User: How can a small binder hold a site where exposed nonpolar side chains lie among charged loops and open backbone? The target is a transcriptional regulator from Coriobacteriaceae, possibly just one domain of it.

Target: MPIVMRLDRVMADRKMSSLELAEKVGISPVNISRIKTGRLKGIRFSTLTAMCEALHCKPGDIIDYMSDDEYAEAFGAASGAEHDSGSSGRA

Starting binder: SRLAEAAADIVREFVRRYPGPRLIATLRFIFFPEEEEEEGEEEIELQEAAVRALEEALDEGAPAETQRLGRRFVRRVRRRLRRRRAQ

The predicted pose of the binder on its target:
Amino acid sequence: MPIVMRLDRVMADRKMSSLELAEKVGISPVNISRIKTGRLKGIRFSTLTAMCEALHCKPGDIIDYMSDDEYAEAFGAASGAEHDSGSSGRA
Amino acid sequence: SRLAEAAADIVREFVRRYPGPRLIATLRFIFFPEEEEEEGEEEIELQEAAVRALEEALDEGAPAETQRLGRRFVRRVRRRLRRRRAQ
């Protein structure tokens, strides 16, 4: 199962904005956005510890694994027409 | 230091939480993130504490597959840390 970042969920539960978290952790809001959308392919120990402290959560609350249902929705039988960056990428 | 202990605790939690292949994938995500050339001495210190915690946790009773995969991973991390310290 792929790694999935649950930062969005934790931030919503704590009512933490991206700007506020960026300030507390000491990284840019752009990098917070990348973590929320899964665009970064990793997270440093310094960043992870600071996030857990700021959000009062455990590392497993942020770094998790995709459930079978989530995997099926993301990569299941319905994926055939959206290959190659999808149709909207041309607009 | 407190941050080094926090990094070690992260590793101990994941060793308890995940079977060998998932453990390694999770640790790779943290030890070898997308390349940025700004890994300072603080991050290196945290990785050293984390890899030491990994070794200790593997020795304390991890399943055989987890130990095998984890020890290979430790060697990869320690090789990288030695190169970073030499630079």
């Amino acid at each position: 199962m792929p790694i999935v970042m649950r930062l969005d969920r934790v931030m919503a539960d704590r009512k933490m904005s991206s700007l506020e978290l960026a300030e507390k952790v000491g990284i840019s809001p752009v990098n917070i956005s990348r973590i929320k959308t899964g665009r970064l392919k990793g997270i440093r120990f310094s960043t992870l510890t600071a996030m857990c402290e700021a959000l009062h959560c455990k590392p497993g609350d942020i770094i998790d694994y995709m459930s079978d249902d989530e995997y099926a929705e993301a990569f299941g039988a319905a994926s055939g027409a959206e290959h190659d960056s999808g149709s909207s990428g041309r607009a | 230091s407190r941050l080094a202990e926090a990094a070690a605790d992260i590793v101990r939690e994941f060793v308890r939480r995940y079977p060998g292949p998932r453990l390694i994938a999770t640790l790779r995500f943290i030890f070898f993130p997308e390349e940025e050339e700004e890994e300072g001495e603080e991050e290196i210190e945290l990785q050293e504490a984390a890899v030491r915690a990994l070794e200790e946790a593997l020795d304390e009773g991890a399943p055989a597959e987890t130990q095998r995969l984890g020890r290979r991973f430790v060697r990869r991390v320690r090789r990288r840390l030695r190169r970073r310290r030499a630079q």

Expert: It has to cover the nonpolar patches while giving nearby polar groups partners or access to water. The starting binder surrounds target Phe45 with three helices, and its second helix also reaches target Ile3, Ile63 and Tyr65. Every structure and binding verdict here comes from prediction, not measurement.

User: The first trial is I10V/F32Y. How does it compare with the start?

Expert: Predicted affinity is lower, so the start remains the current lead. In the first helix, binder Val10 keeps target Phe45, Leu48 and Pro59 but no longer reaches Thr49. Binder loop position 32 makes no steady contact with either side chain. Neither change can be blamed alone.

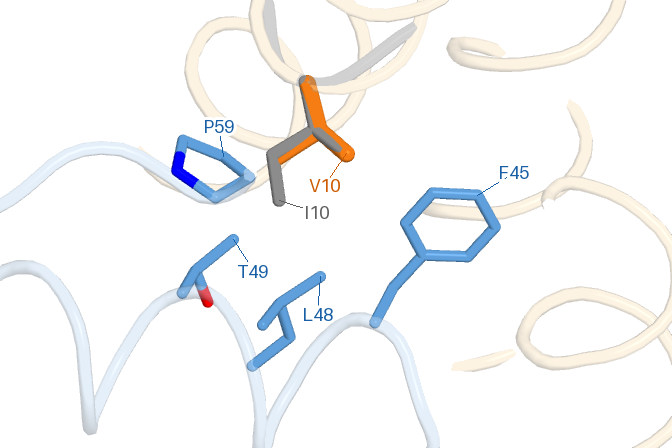
I10V beside target Phe45, Leu48, Thr49 and Pro59, with the old binder overlaid on the new pose, the old side chain gray, the new orange and the target blue. The close-ups each come from a single predicted structure, whose polar contacts are dashed; the text follows the consensus of the predictions, so the two can differ.

User: What about T26I/F29M, in the second helix?

Expert: The pair is predicted to be advantageous and becomes the current lead. Binder Ile26 trades threonine's hydrogen bond to target Tyr65 for packing against Ile3, Ile63 and Tyr65, a nonpolar patch that plausibly suits it. Binder Met29 touches fewer residues than phenylalanine but preserves the backbone hydrogen bond with target Ile43.

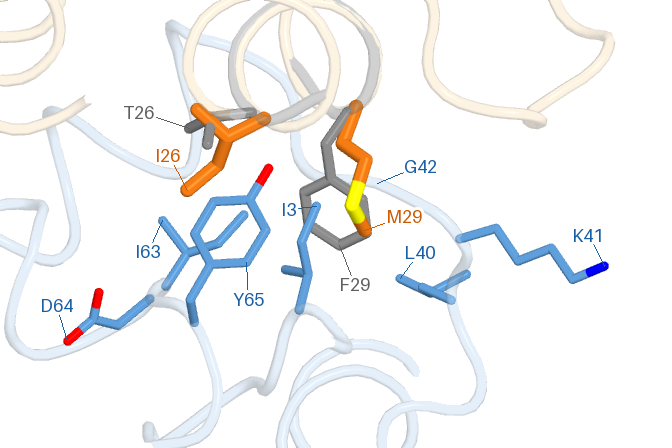
T26I and F29M with target Ile3, Lys41, Gly42, Ile63 and Tyr65.

User: And R22I/F31W, in that same helix?

Expert: These lower predicted affinity and are dropped. Binder Ile22 still lies against target Met1 and Tyr65 but lacks the backbone hydrogen bond to Tyr65. Binder Trp31 meets only target Phe45, as phenylalanine does, so its larger ring finds no new partner.

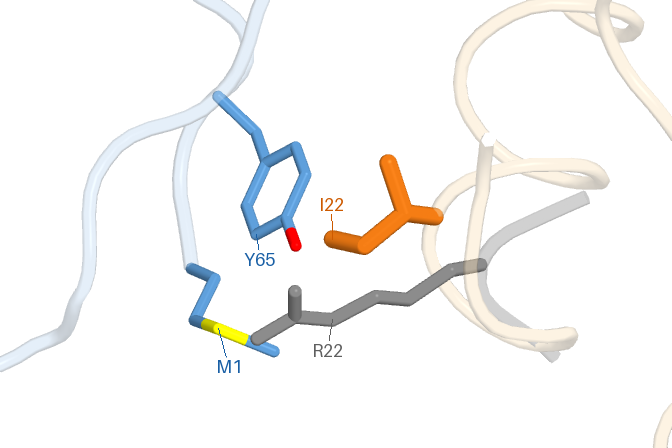
R22I near target Met1 and Tyr65.

User: How does V11L/E39D fare?

Expert: It is predicted to be severely damaging, despite a new salt bridge from binder loop residue Asp39 to target Arg44. Binder Leu11 still touches target Phe45, but binder Glu43 loses its hydrogen bond to that residue's backbone. The longer leucine may disturb the fit there.

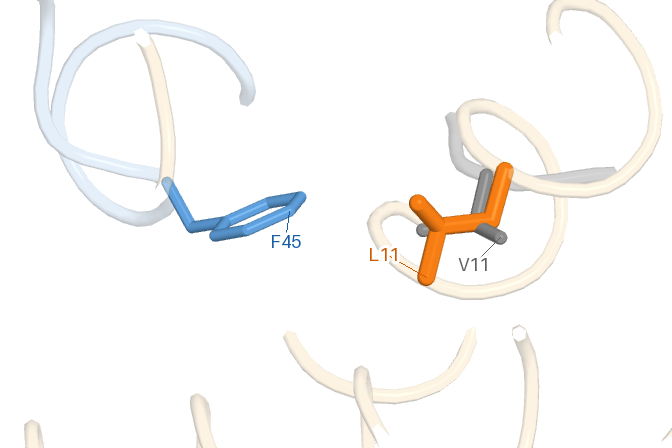
V11L beside target Phe45.

User: What happens with I26F/P33D?

Expert: Predicted affinity falls sharply. Binder Phe26 keeps target Ile3 and Ile63 but loses Tyr65. In the binder's loop, Pro33 rests on target Gly42 and Arg44, whereas aspartate finds no steady contact. A poorly fitting ring or a looser loop could be responsible.

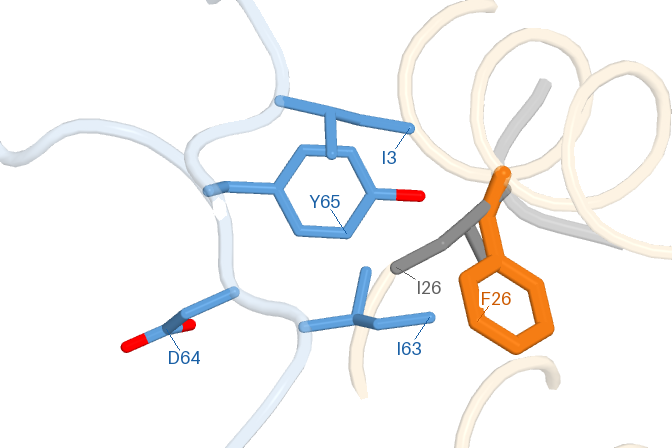
I26F with target Ile3, Ile63, Asp64 and Tyr65.

User: And P33E/L46W?

Expert: This is predicted to be highly damaging, though the pose is too uncertain to describe new contacts. The changes replace binder Pro33 and third-helix Leu46, which covers target Phe45 and Ser46. Both acidic replacements of Pro33 accompany large drops, suggesting its rigid ring matters, but neither comes alone.

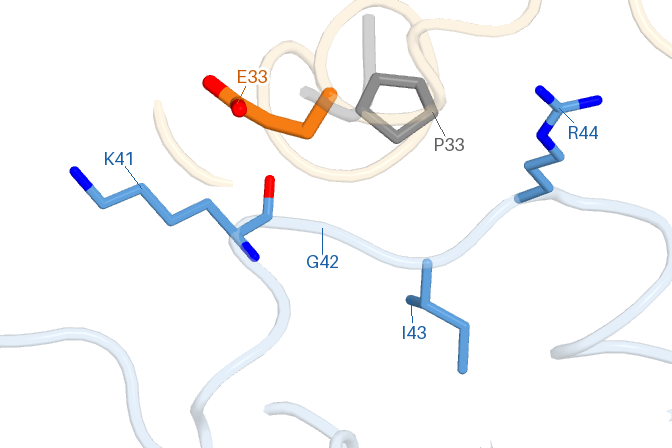
P33E, laid onto the earlier design's pose, with target Lys41, Gly42, Ile43 and Arg44.

User: What do the loop changes Y18E/E38I do?

Expert: They give lower predicted affinity. Binder Tyr18 hydrogen-bonds to target Asp64 and packs against Tyr65; glutamate only grazes Tyr65 and may be repelled by Asp64. Binder Arg17 also loses its salt bridge to target Asp64, while binder Ile38 gains a backbone hydrogen bond to target Arg44.

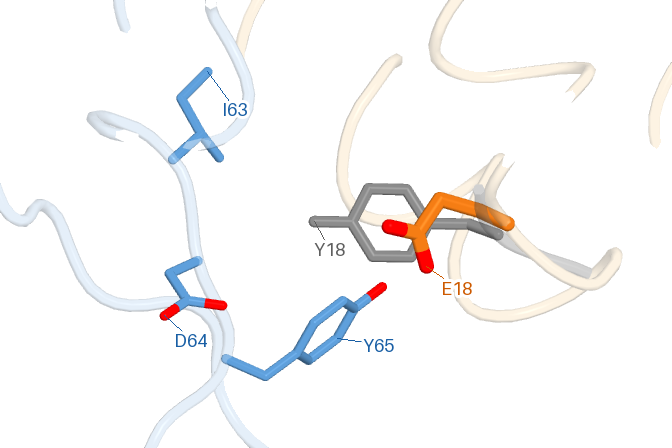
Y18E near target Ile63, Asp64 and Tyr65.

User: What about R2Y/A7I, in the first helix?

Expert: A large loss of affinity is predicted. Binder Tyr2 cannot replace arginine's salt bridge to target Glu53. Binder Ile7 touches target Phe45 as alanine does, but binder Glu43 loses its hydrogen bonds to the backbone of target Phe45 and Ser46, perhaps because the added bulk shifts the helices.

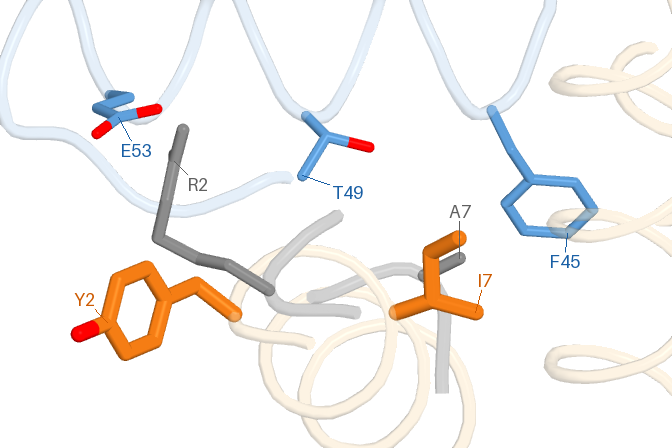
R2Y and A7I with target Phe45, Thr49 and Glu53.

User: And F14L/R17E, further along?

Expert: Predicted affinity is far lower. Binder Phe14 covers target Pro59 and Ile63, where the smaller leucine makes no steady contact. Reversing the charge of binder Arg17 removes its salt bridge to target Asp64. Both losses probably contribute.

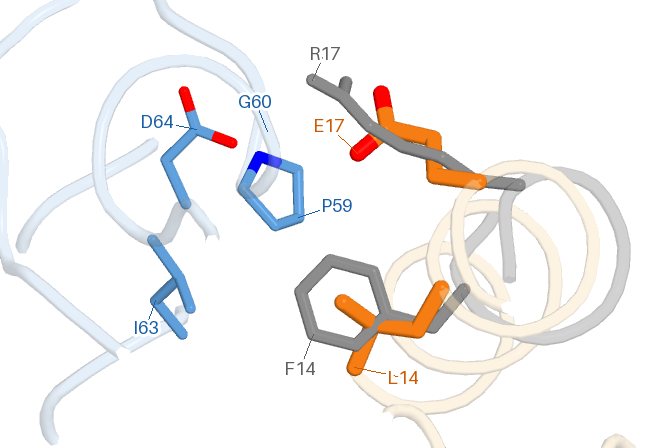
F14L and R17E with target Pro59, Gly60, Ile63 and Asp64.

User: How does I10M/E43R compare?

Expert: It is predicted to be tolerated, without displacing the current lead. Binder Met10 keeps target Leu48, Thr49 and Pro59 but leaves Phe45. Binder Arg43, in the third helix, loses all of glutamate's hydrogen bonds to target Phe45 and Ser46. New backbone hydrogen bonds from the binder's loop to target Arg44 may compensate.

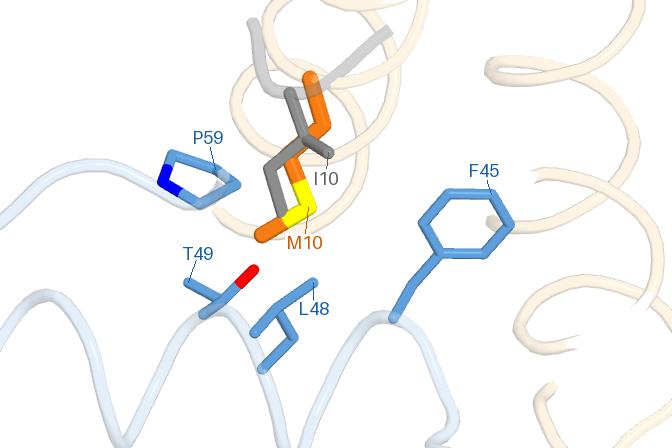
I10M with target Phe45, Leu48, Thr49 and Pro59.

User: What follows from A7D/I30V?

Expert: The prediction is that it is damaging. Binder Asp7 puts a charge against target Phe45, where shedding water is probably costly. In the second helix, binder Val30 retains target Phe45 but, being shorter than isoleucine, loses Ile43.

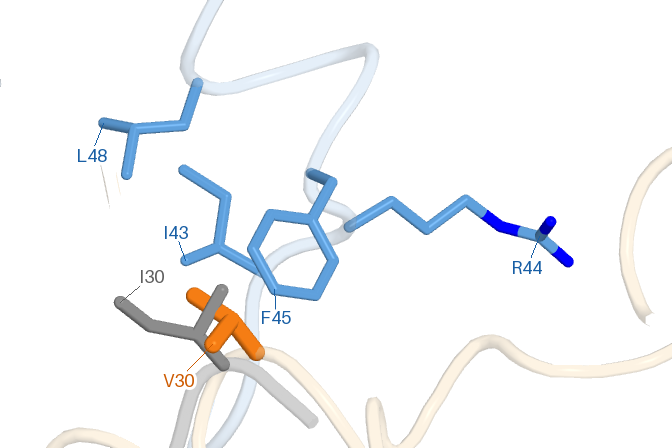
I30V beside target Ile43, Arg44, Phe45 and Leu48.

User: And E34M/E39P, in the long loop?

Expert: Predicted affinity is essentially unchanged, and the current lead stays. Binder Met34 packs against target Lys41 in place of a backbone hydrogen bond, while binder Pro39 only brushes target Arg44. Neither glutamate seems essential here.

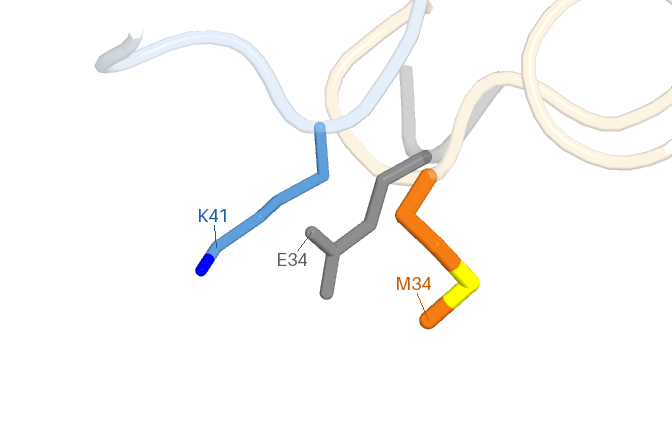
E34M next to target Lys41.

User: What about the neighboring E35T/E37L?

Expert: These are predicted to be tolerated, but are not carried forward. Binder Thr35 settles against target Leu40. Binder Leu37 swaps a backbone hydrogen bond to target Arg44 for packing, and binder Glu38 picks up such a bond, so the loop appears able to exchange contacts.

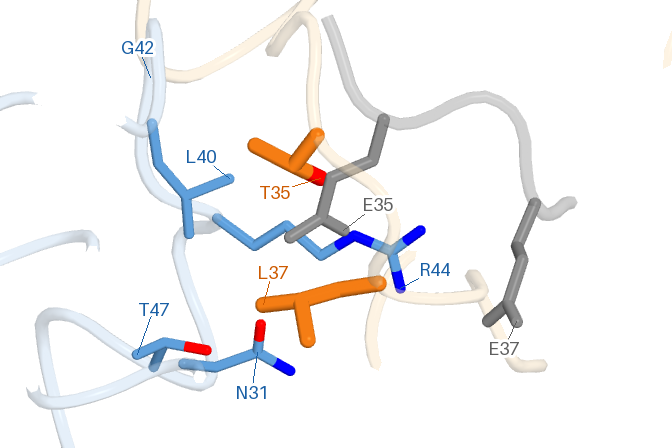
E35T and E37L near target Leu40, Gly42 and Arg44, with the old binder overlaid on the new pose.

User: How does I10T/I30L do?

Expert: Predicted affinity is higher, making this the current lead. Binder Thr10 keeps only target Pro59, binder Leu30 touches target Ile43 and Phe45 just as isoleucine does, and binder Phe14 gains target Gly60. Leucine's shape may fit better, but the contacts do not explain the gain.

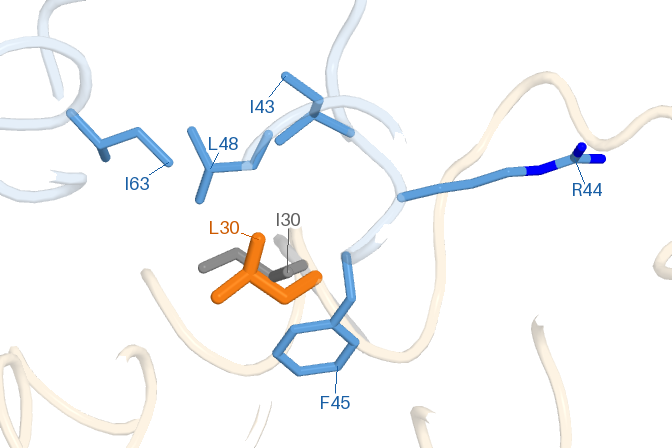
I30L with target Ile43, Arg44, Phe45, Leu48 and Ile63.

User: And E39K/A50V?

Expert: The pair is predicted to be damaging. In the third helix, binder Ala50 touches target Phe45, yet the larger valine loses that contact, perhaps by upsetting a close fit. Binder Lys39 gives up a faint contact with target Arg44, whose positive charge it shares.

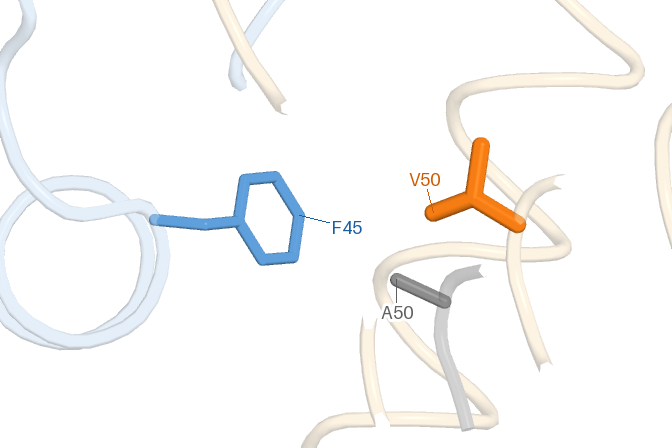
A50V near target Phe45.

User: What does R2A/A7V give?

Expert: Much lower predicted affinity. Binder Ala2 loses the salt bridge to target Glu53, while binder Val7 still meets target Phe45. Binder Glu13 and Phe14 also lose target Gly60. As with R2Y/A7I, lost charge and added bulk come together, so their effects cannot be separated.

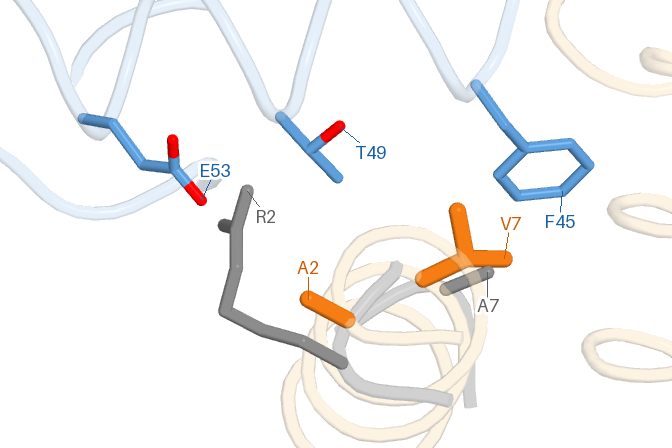
R2A and A7V with target Phe45, Thr49 and Glu53.

User: What about E13P/E37D?

Expert: Affinity is predicted to be lower. Binder Glu13 packs against target Pro59 and hydrogen-bonds to the backbone of Gly60; proline does neither and may distort the first helix. Binder Asp37 also loses the backbone hydrogen bond to target Arg44.

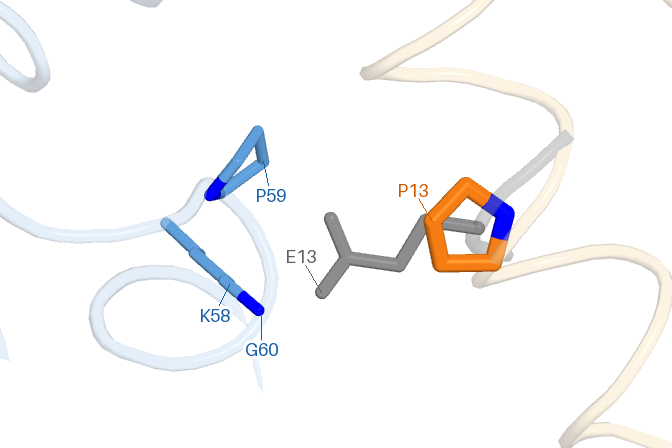
E13P near target Lys58, Pro59 and Gly60.

User: And E39V/G40P, in the long loop?

Expert: This is predicted to be advantageous and becomes the current lead. Binder Val39 makes no steady contact, but binder Pro40 packs against target Arg44, which glycine does not, and binder Glu34 gains a salt bridge to that arginine. Proline may stiffen the loop in a useful shape, although its effect is not isolated.

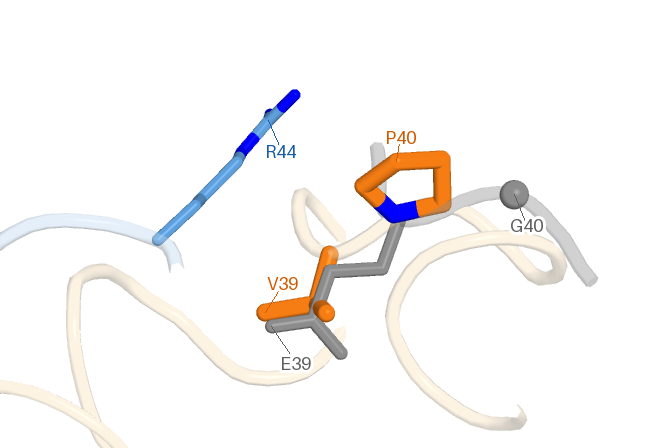
E39V and G40P beside target Arg44.

User: Which design is best overall?

Expert: The one combining T26I/F29M, I10T/I30L and E39V/G40P. Its predicted affinity is far higher than the start's, and its interface is confidently modelled.

Final binder: SRLAEAAADTVREFVRRYPGPRLIAILRMLFFPEEEEEVPEEEIELQEAAVRALEEALDEGAPAETQRLGRRFVRRVRRRLRRRRAQ

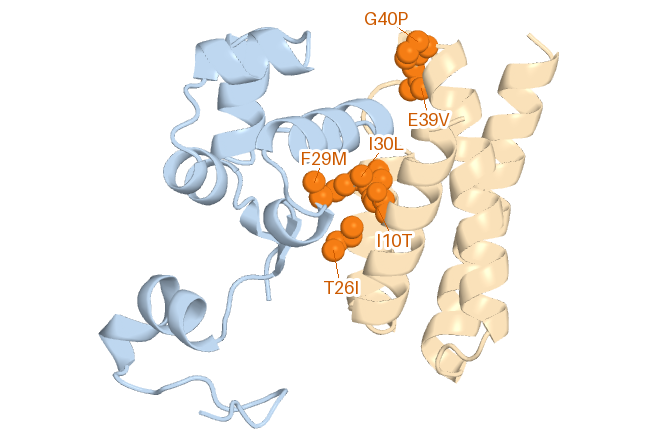
The final complex, with the target pale blue, the binder pale orange and side chains that differ from the start as orange spheres.

User: What does this target want from a binder?

Expert: The predictions favor a close nonpolar enclosure of target Phe45: small Ala7 and Ala50 on the binder, alongside Val11, Leu30, Phe31 and Leu46. They favor aliphatic Ile26 against target Ile3, Ile63 and Tyr65, flexible Met29 with its backbone bonded to target Ile43, and aromatic Phe14 over target Pro59.

Around that core, they favor binder Arg2 opposite target Glu53, binder Arg17 and Tyr18 at target Asp64, and binder Glu13 and Arg22 bonding to target Gly60 and Tyr65, respectively. Binder Pro33 and Pro40 suit the target's loop at Arg44, while binder positions 34, 35, 37 and 43 appear more forgiving.

They disfavor extra bulk or buried charge against target Phe45, acids facing target Asp64 or replacing binder Pro33, and proline within the first helix. Because all changes come in pairs, each single-residue preference remains an inference.